The target is a bacterial NUDIX hydrolase.

Target sequence: MFTYKYPRPALTVDCAIFCKIKSIYHILLIQRANPPFQKLWAFPGGFVDIDEDIDAAAYRELKEETGFEGLALCQFKTYGKPDRDPRGRTVSVVYYAILESENLPIVKGEDDALKADWIPLNHLPELAFDHQKILSDLLDYLQF

Starting minibinder: SEPERLLEIAREYYDAGVSYKNVRKYLKKFVKLVKSWEELMRLIAPVEDPILRMRALAELDKHQ

Co-folded model of the target and the binder:
Amino acid sequence: MFTYKYPRPALTVDCAIFCKIKSIYHILLIQRANPPFQKLWAFPGGFVDIDEDIDAAAYRELKEETGFEGLALCQFKTYGKPDRDPRGRTVSVVYYAILESENLPIVKGEDDALKADWIPLNHLPELAFDHQKILSDLLDYLQF
Amino acid sequence: SEPERLLEIAREYYDAGVSYKNVRKYLKKFVKLVKSWEELMRLIAPVEDPILRMRALAELDKHQ
Repeated sequence: MFTYKYPRPALTVDCAIFCKIKSIYHILLIQRANPPFQKLWAFPGGFVDIDEDIDAAAYRELKEETGFEGLALCQFKTYGKPDRDPRGRTVSVVYYAILESENLPIVKGEDDALKADWIPLNHLPELAFDHQKILSDLLDYLQF
Repeated sequence: SEPERLLEIAREYYDAGVSYKNVRKYLKKFVKLVKSWEELMRLIAPVEDPILRMRALAELDKHQ
């Protein structure tokens, strides 16, 4: 049993998965069904369980939301601005992977999963949370 | 009601700290029976732990 003397943030993970087809990078995003940020797009991600390794949570959330597995995630950076998530106090560890393929991999989440799709980087939709900032930082880091 | 029972089971596992896989399992079952975001907000309002509330909200997004 885990008990806490003081308030604490929730830990989350987010996955930025890129796939290059010919000369165009695409990023894997999901469209949110509910508030906050309804209909905006976000990285696949979610909460880390208290008894779960952080890296394991990244792989689990990616598979659950998109069906995608069998890749190696690299840890990028942690984002923790107090107001980044209107649901409550969260900290996110961001992961990425870069793939190259002749065709975009098929993605489908488990059960009644949200819309997951490959979006070309030159035609990005509006992003939820602080994900525009995260993506901008990541693109600079990766020199895309 | 069945949604309220499933949420209570999830809360009991959460508070006990012994099986967080069951927390996810029962939150998933709970949100599949919730008919709308407004109903979810009403049902989770009595939940004291803000992280458990956030997890229920996130689970609805995944399975709606």

All structures and binding outcomes here are computed predictions, not measurements.

## Mutant 1: Y14F

Y14, in the binder's first helix, hydrogen bonds to target R8, and Y14F removes its hydroxyl. The likely effect is that binding gets neither stronger nor weaker, so the starting design remains the parent. F14 only grazes R8, and a few contacts shift elsewhere, which suggests the hydrogen bond is dispensable.

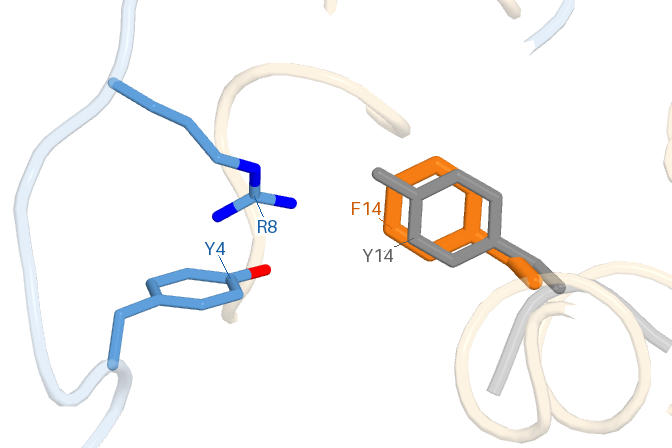
Y14F near target Y4 and R8, with the old side chain gray, the new one orange and target residues blue. Each close-up shows one of several predicted models, with close polar atoms joined by dashes; the text counts only contacts that most of the models share.

## Mutant 2: M54Q

Binder M54, in helix 4, rests against target F47, R87 and G88. With M54Q, the binder is predicted to bind worse than the parent. No reliable pose emerges, but a polar amide is probably a poor substitute for methionine against an aromatic ring.

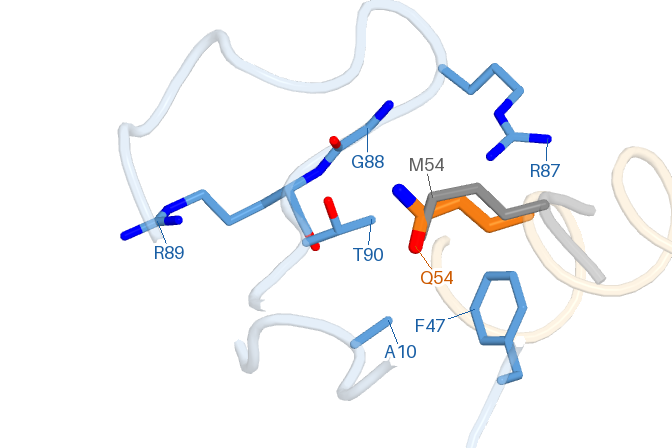
M54Q with target F47, R87, G88 and T90.

## Mutant 3: K32R

K32R keeps the positive charge at a helix 2 position that forms a salt bridge with target D111. The modelled hold on the target is neither tighter nor looser. The arginine hardly reaches D111, so that bridge seems to contribute little.

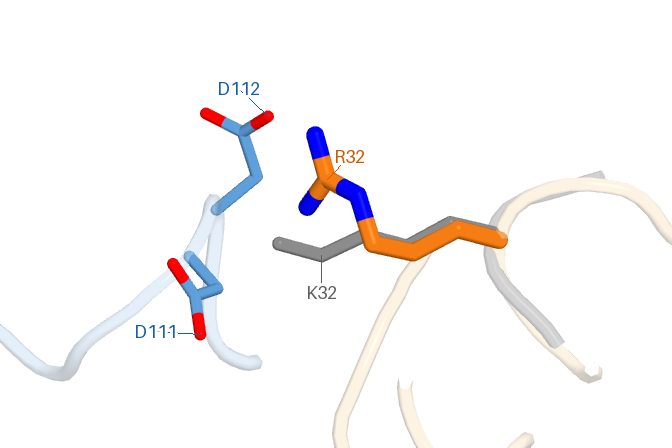
K32R beside target D111 and D112.

## Mutant 4: I51Y

I51Y replaces a helix 4 isoleucine that sits against target R8 and A10. Binding drops relative to the parent, per the model. The mutant's placement is uncertain; tyrosine may be too bulky for a spot that suits a compact, branched hydrophobe.

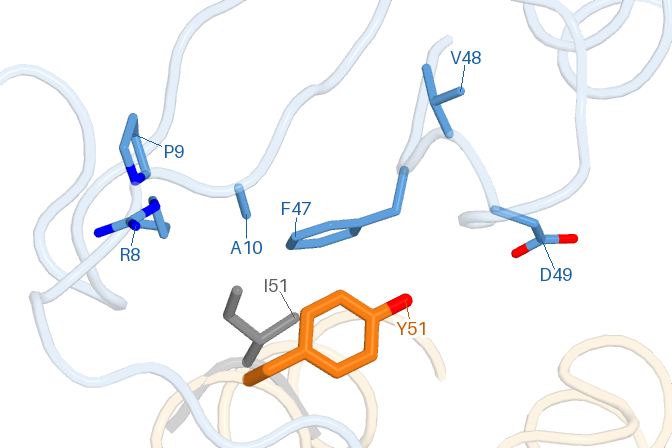
I51Y with target R8, A10 and F47.

## Mutant 5: R55M and D61E

Both mutations fall in helix 4. Binder R55 lies against target F47 and pairs with target D49, while binder D61 forms a salt bridge with target R32 and hydrogen bonds to the side chain and backbone of target N34. The mutant's predicted affinity sinks below the parent's.

There is no trustworthy pose to inspect. Methionine cannot keep the salt bridge, and the longer glutamate may misplace the carboxylate, so either mutation or both could be responsible.

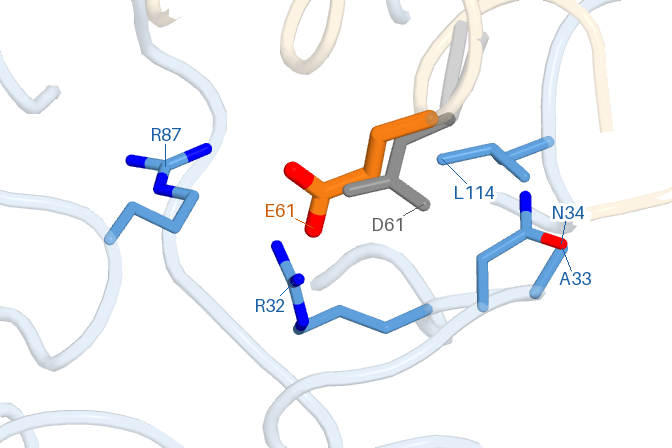
D61E overlaid on the parent's pose, near target R32, A33 and N34.

## Mutant 6: K21E

K21E reverses the charge of a helix 2 residue with no consistent target contact. Introduced into the parent, it produces no net change in computed binding. E21 also stays clear of the target, which probably explains the tolerance despite some shifts in other contacts.

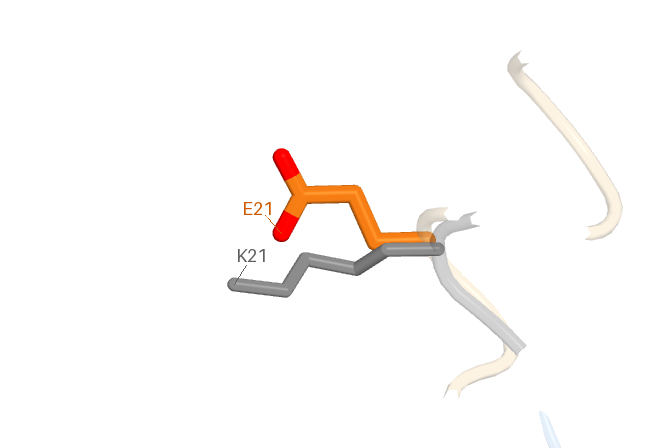
K21E, with no target residue close enough to be drawn.

## Mutant 7: G17L and D61N

Binder G17 is a loop residue that brushes target M1 and F2, and D61 is the aspartate engaging target R32 and N34. The likely effect of G17L with D61N is weaker binding.

The complex is not modelled with confidence. Asparagine gives up the charge that attracts R32, while leucine could strain a loop that suits glycine, and this pair cannot separate the two effects.

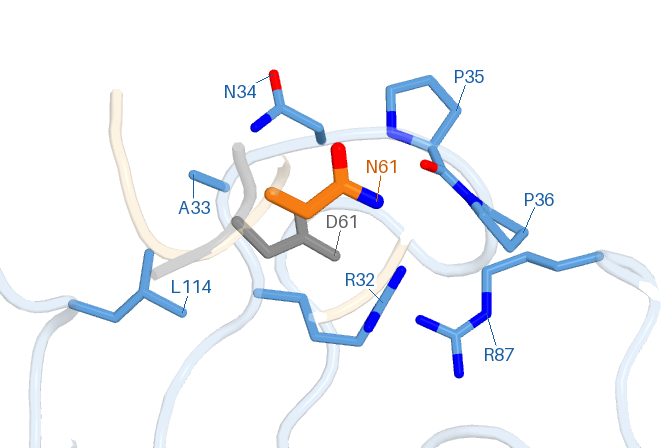
D61N overlaid on the parent's pose, near target R32, N34 and P35.

## Mutant 8: A16Y

A16, in binder helix 1, makes only glancing contact with target M1. If A16Y is made, the binder is expected to bind about equally well, and the parent stays. The mutant has no dependable pose, so the contacts cannot explain why the larger ring appears tolerated.

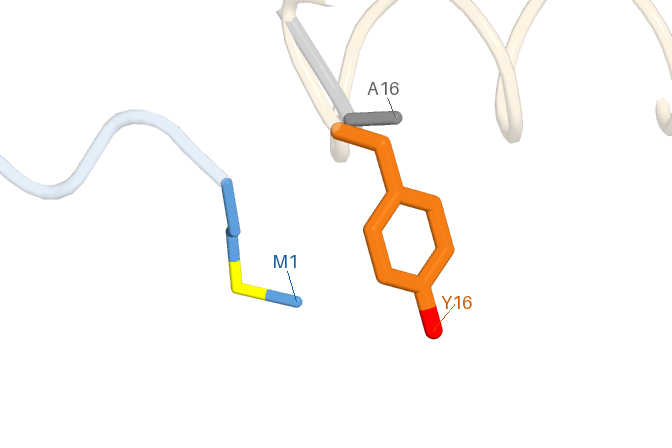
A16Y beside target M1.

## Mutant 9: Y14Q and M54Q

Glutamine replaces both binder Y14, which hydrogen bonds to target R8, and M54, which covers target F47, R87 and G88. The predicted hold on the target is looser. The new contacts are unresolved. M54Q is already unfavorable alone and could account for the loss, leaving the role of Y14Q unknown.

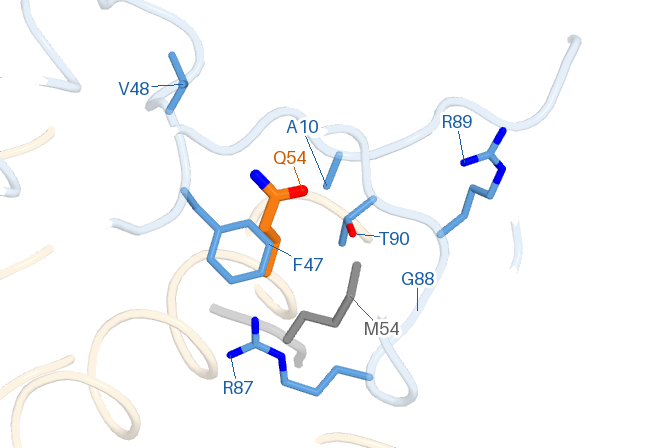
M54Q in the double mutant, with target F47, R87 and G88.

## Mutant 10: L60S

L60S puts a small polar residue in place of a helix 4 leucine that leans on target N34. Modelled binding drops. Without a firm pose the reason is tentative: serine offers less packing surface and also favors helices less than leucine does.

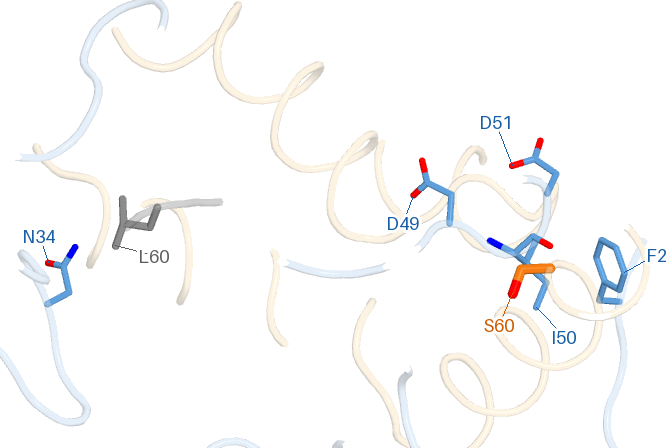
L60S overlaid on the parent's pose, with target residues including N34.

## Mutant 11: R55L

R55L changes only the binder arginine that contacts target F47 and D49. This mutant's affinity probably sinks below the parent's, according to the prediction. Its binding geometry is unclear, but leucine cannot pair with target D49, suggesting that hydrophobic packing alone is not enough here.

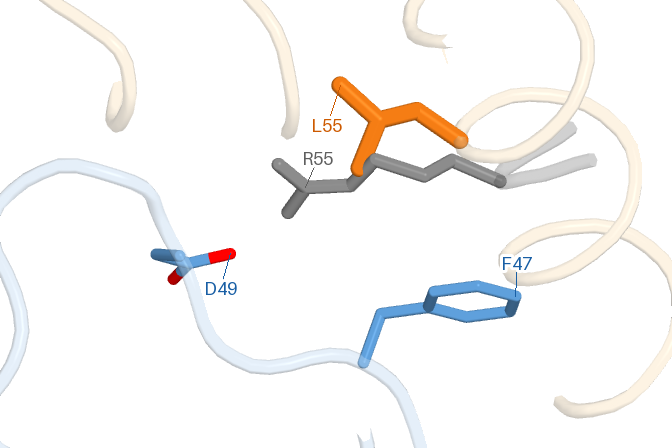
R55L with target F47 and D49.

## Mutant 12: A58D

Binder A58, in helix 4, touches target F47. Introduced into the parent, A58D produces a large gain in predicted binding, and this mutant becomes the new parent.

D58 keeps the F47 contact and adds a salt bridge to target R87, a charge that alanine could not complement. That pairing is the likeliest source of the gain. Binder M54 also picks up target T90, and binder K62 hydrogen bonds to the backbone of target G45. Packing is lost between binder R24 and target D49, and between binder K32 and target D111.

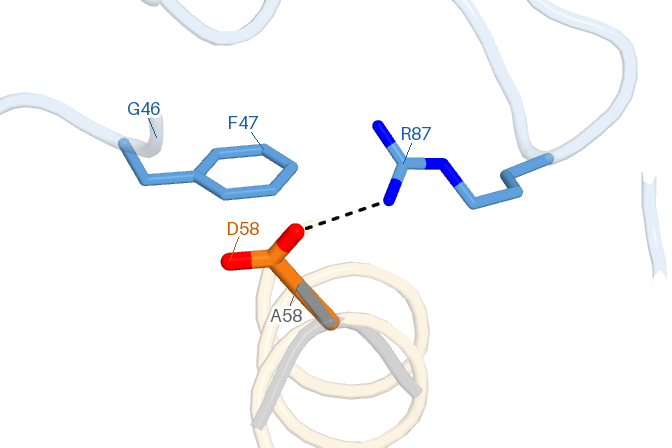
A58D with target G46, F47 and R87.

## Mutant 13: R24E and D61H

In the new parent, R24 in helix 2 pairs with target D49 while lying against the like-charged target R60. Binder D61 bridges to target R32 and hydrogen bonds to the backbone of target A33 and N34. The likely effect of R24E with D61H is that binding gets much weaker.

No convincing pose is found. Glutamate may be repelled by target D49, and histidine lacks the negative charge for R32, but neither mutation can be singled out.

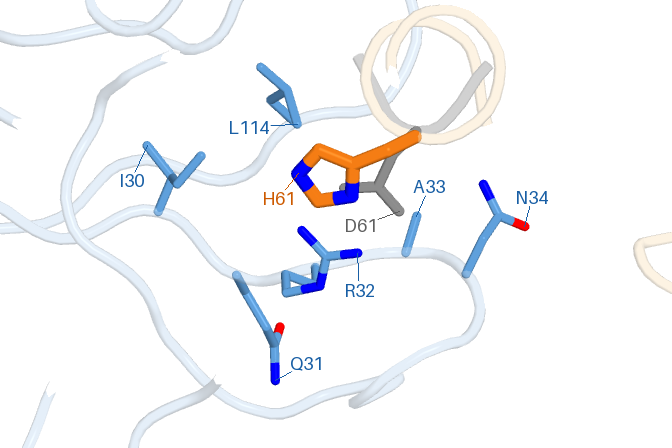
D61H with target R32, A33 and N34.

## Mutant 14: Y20D and D61L

Binder Y20, in helix 2, lies across target D49, I50 and D51, and its backbone hydrogen bonds to D51. Binder D61 holds target R32, A33 and N34. If Y20D and D61L are made, the binder is predicted to bind far worse.

The pose is too uncertain to read. Leucine cannot reproduce the polar bonds of D61, and D20 would bring a negative charge near two target aspartates, so both may contribute.

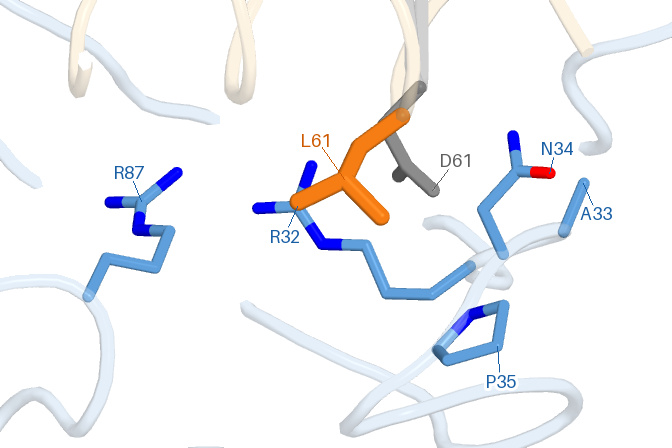
D61L with target R32, A33, N34 and P35.

## Mutant 15: M54Y

M54Y puts an aromatic ring where the binder's methionine nestles among target F47, R87, G88 and T90. The computed hold on the target is far looser, with no reliable pose. Since glutamine is also unfavorable, this site seems to need a side chain that is both nonpolar and flexible.

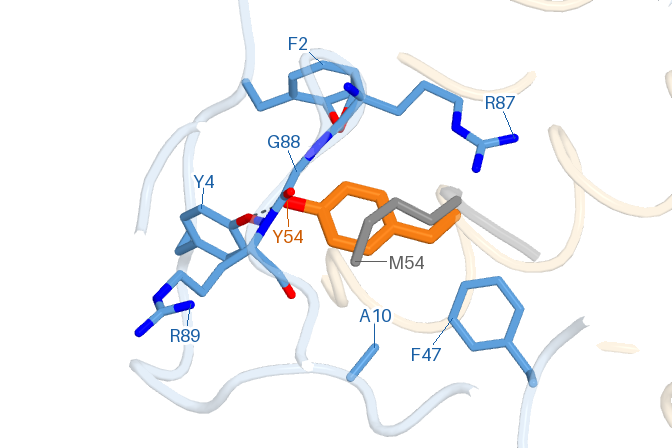
M54Y with target A10, F47, R87 and G88.

## Mutant 16: R24N

R24N neutralizes the binder arginine that pairs with target D49 next to target R60. Binding drops, per the model, and the parent is kept.

N24 makes a hydrogen bond to target D49 in place of the salt bridge, and binder Y20 loses contact with target I50. The arginine's charge and reach apparently outweigh any repulsion from R60.

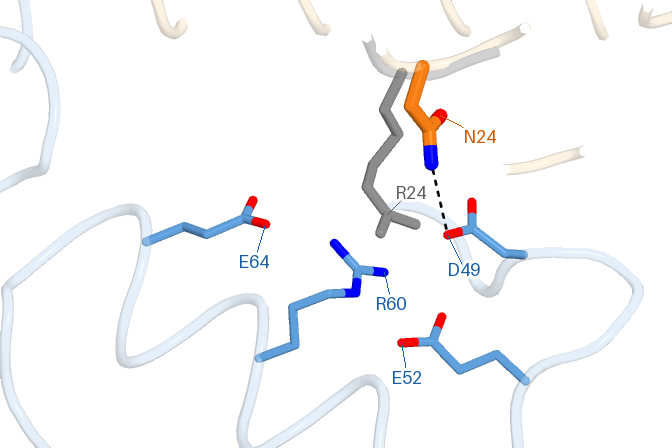
R24N with target D49, R60 and E64.

## Mutant 17: Y14F and H63R

In this parent, binder Y14 only skims target R8, while H63, in the binder's C-terminal tail, touches and hydrogen bonds to target D111. The double mutant's predicted affinity rises above the parent's, so both mutations are carried forward with A58D.

F14 still just skims R8, and R63 gives up D111 for a faint contact with target A113. These contacts do not explain the gain. Y14F alone is neutral in the starting design, which hints at H63R, but neither is tested separately in this parent.

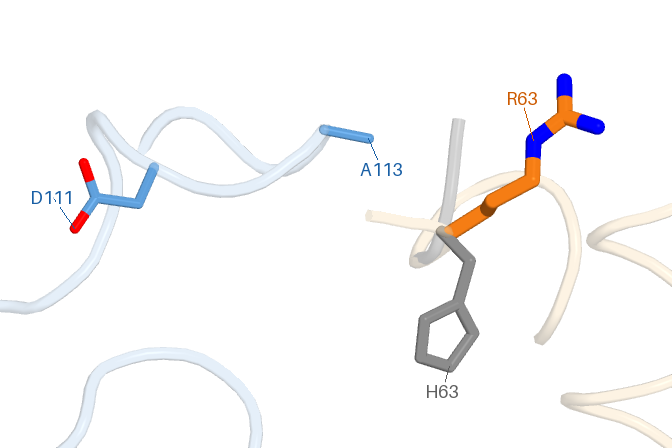
H63R near target D111 and A113.

## Mutant 18: Y20G

Y20G removes a binder side chain that rests on target D49 and I50, at a position whose backbone hydrogen bonds to target D51. Introduced into the parent, it produces a gain in modelled binding and is kept.

G20 loses the packing but retains the backbone bond. Perhaps the ring hinders helix 2 from settling against this acidic loop, though the contacts alone do not establish that.

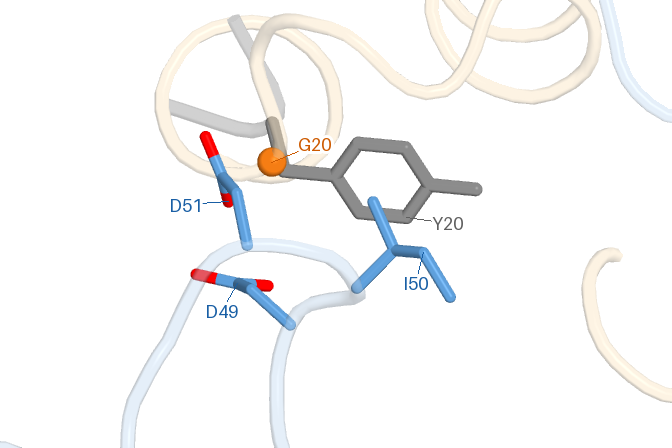
Y20G with target D49, I50 and D51.

## What this target wants

The best design overall is mutant 18, which carries Y14F, Y20G, A58D and H63R and is predicted to bind far better than the start.

Final sequence: SEPERLLEIAREYFDAGVSGKNVRKYLKKFVKLVKSWEELMRLIAPVEDPILRMRALDELDKRQ

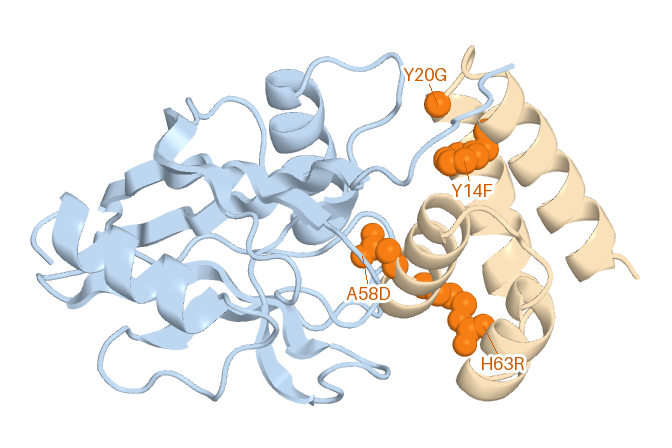
The final complex, with the target pale blue, the binder pale orange and side chains that differ from the start as orange spheres.

The predictions favor an interface carried by binder helix 4, with nonpolar packing surrounded by complementary charges. They favor a compact hydrophobe at binder position 51, against target R8 and A10, and methionine at 54, against target F47 and the R87 loop. Around these, they favor arginine at 55 for target D49, leucine at 60 for target N34, and especially aspartate at 58 for target R87. Binder D61 looks worth keeping for target R32 and the adjacent backbone, although it is only ever replaced alongside another mutation.

In helix 2, the predictions favor arginine at 24 and glycine at 20, whose backbone reaches target D51. The final model also places binder W37 on target N34 and P35, binder D49 with target R8, and binder K28 and K62 against the target's acidic helix, but no mutant tests these. Binder positions 14, 21 and 32 tolerate the single substitutions tried, and F14 with R63 is favored as a pair.

The changes to avoid, by these predictions, are bulky aromatics at 51 or 54, a polar amide at 54, a small polar residue at 60, and loss of the charges at 24, 55 and probably 61.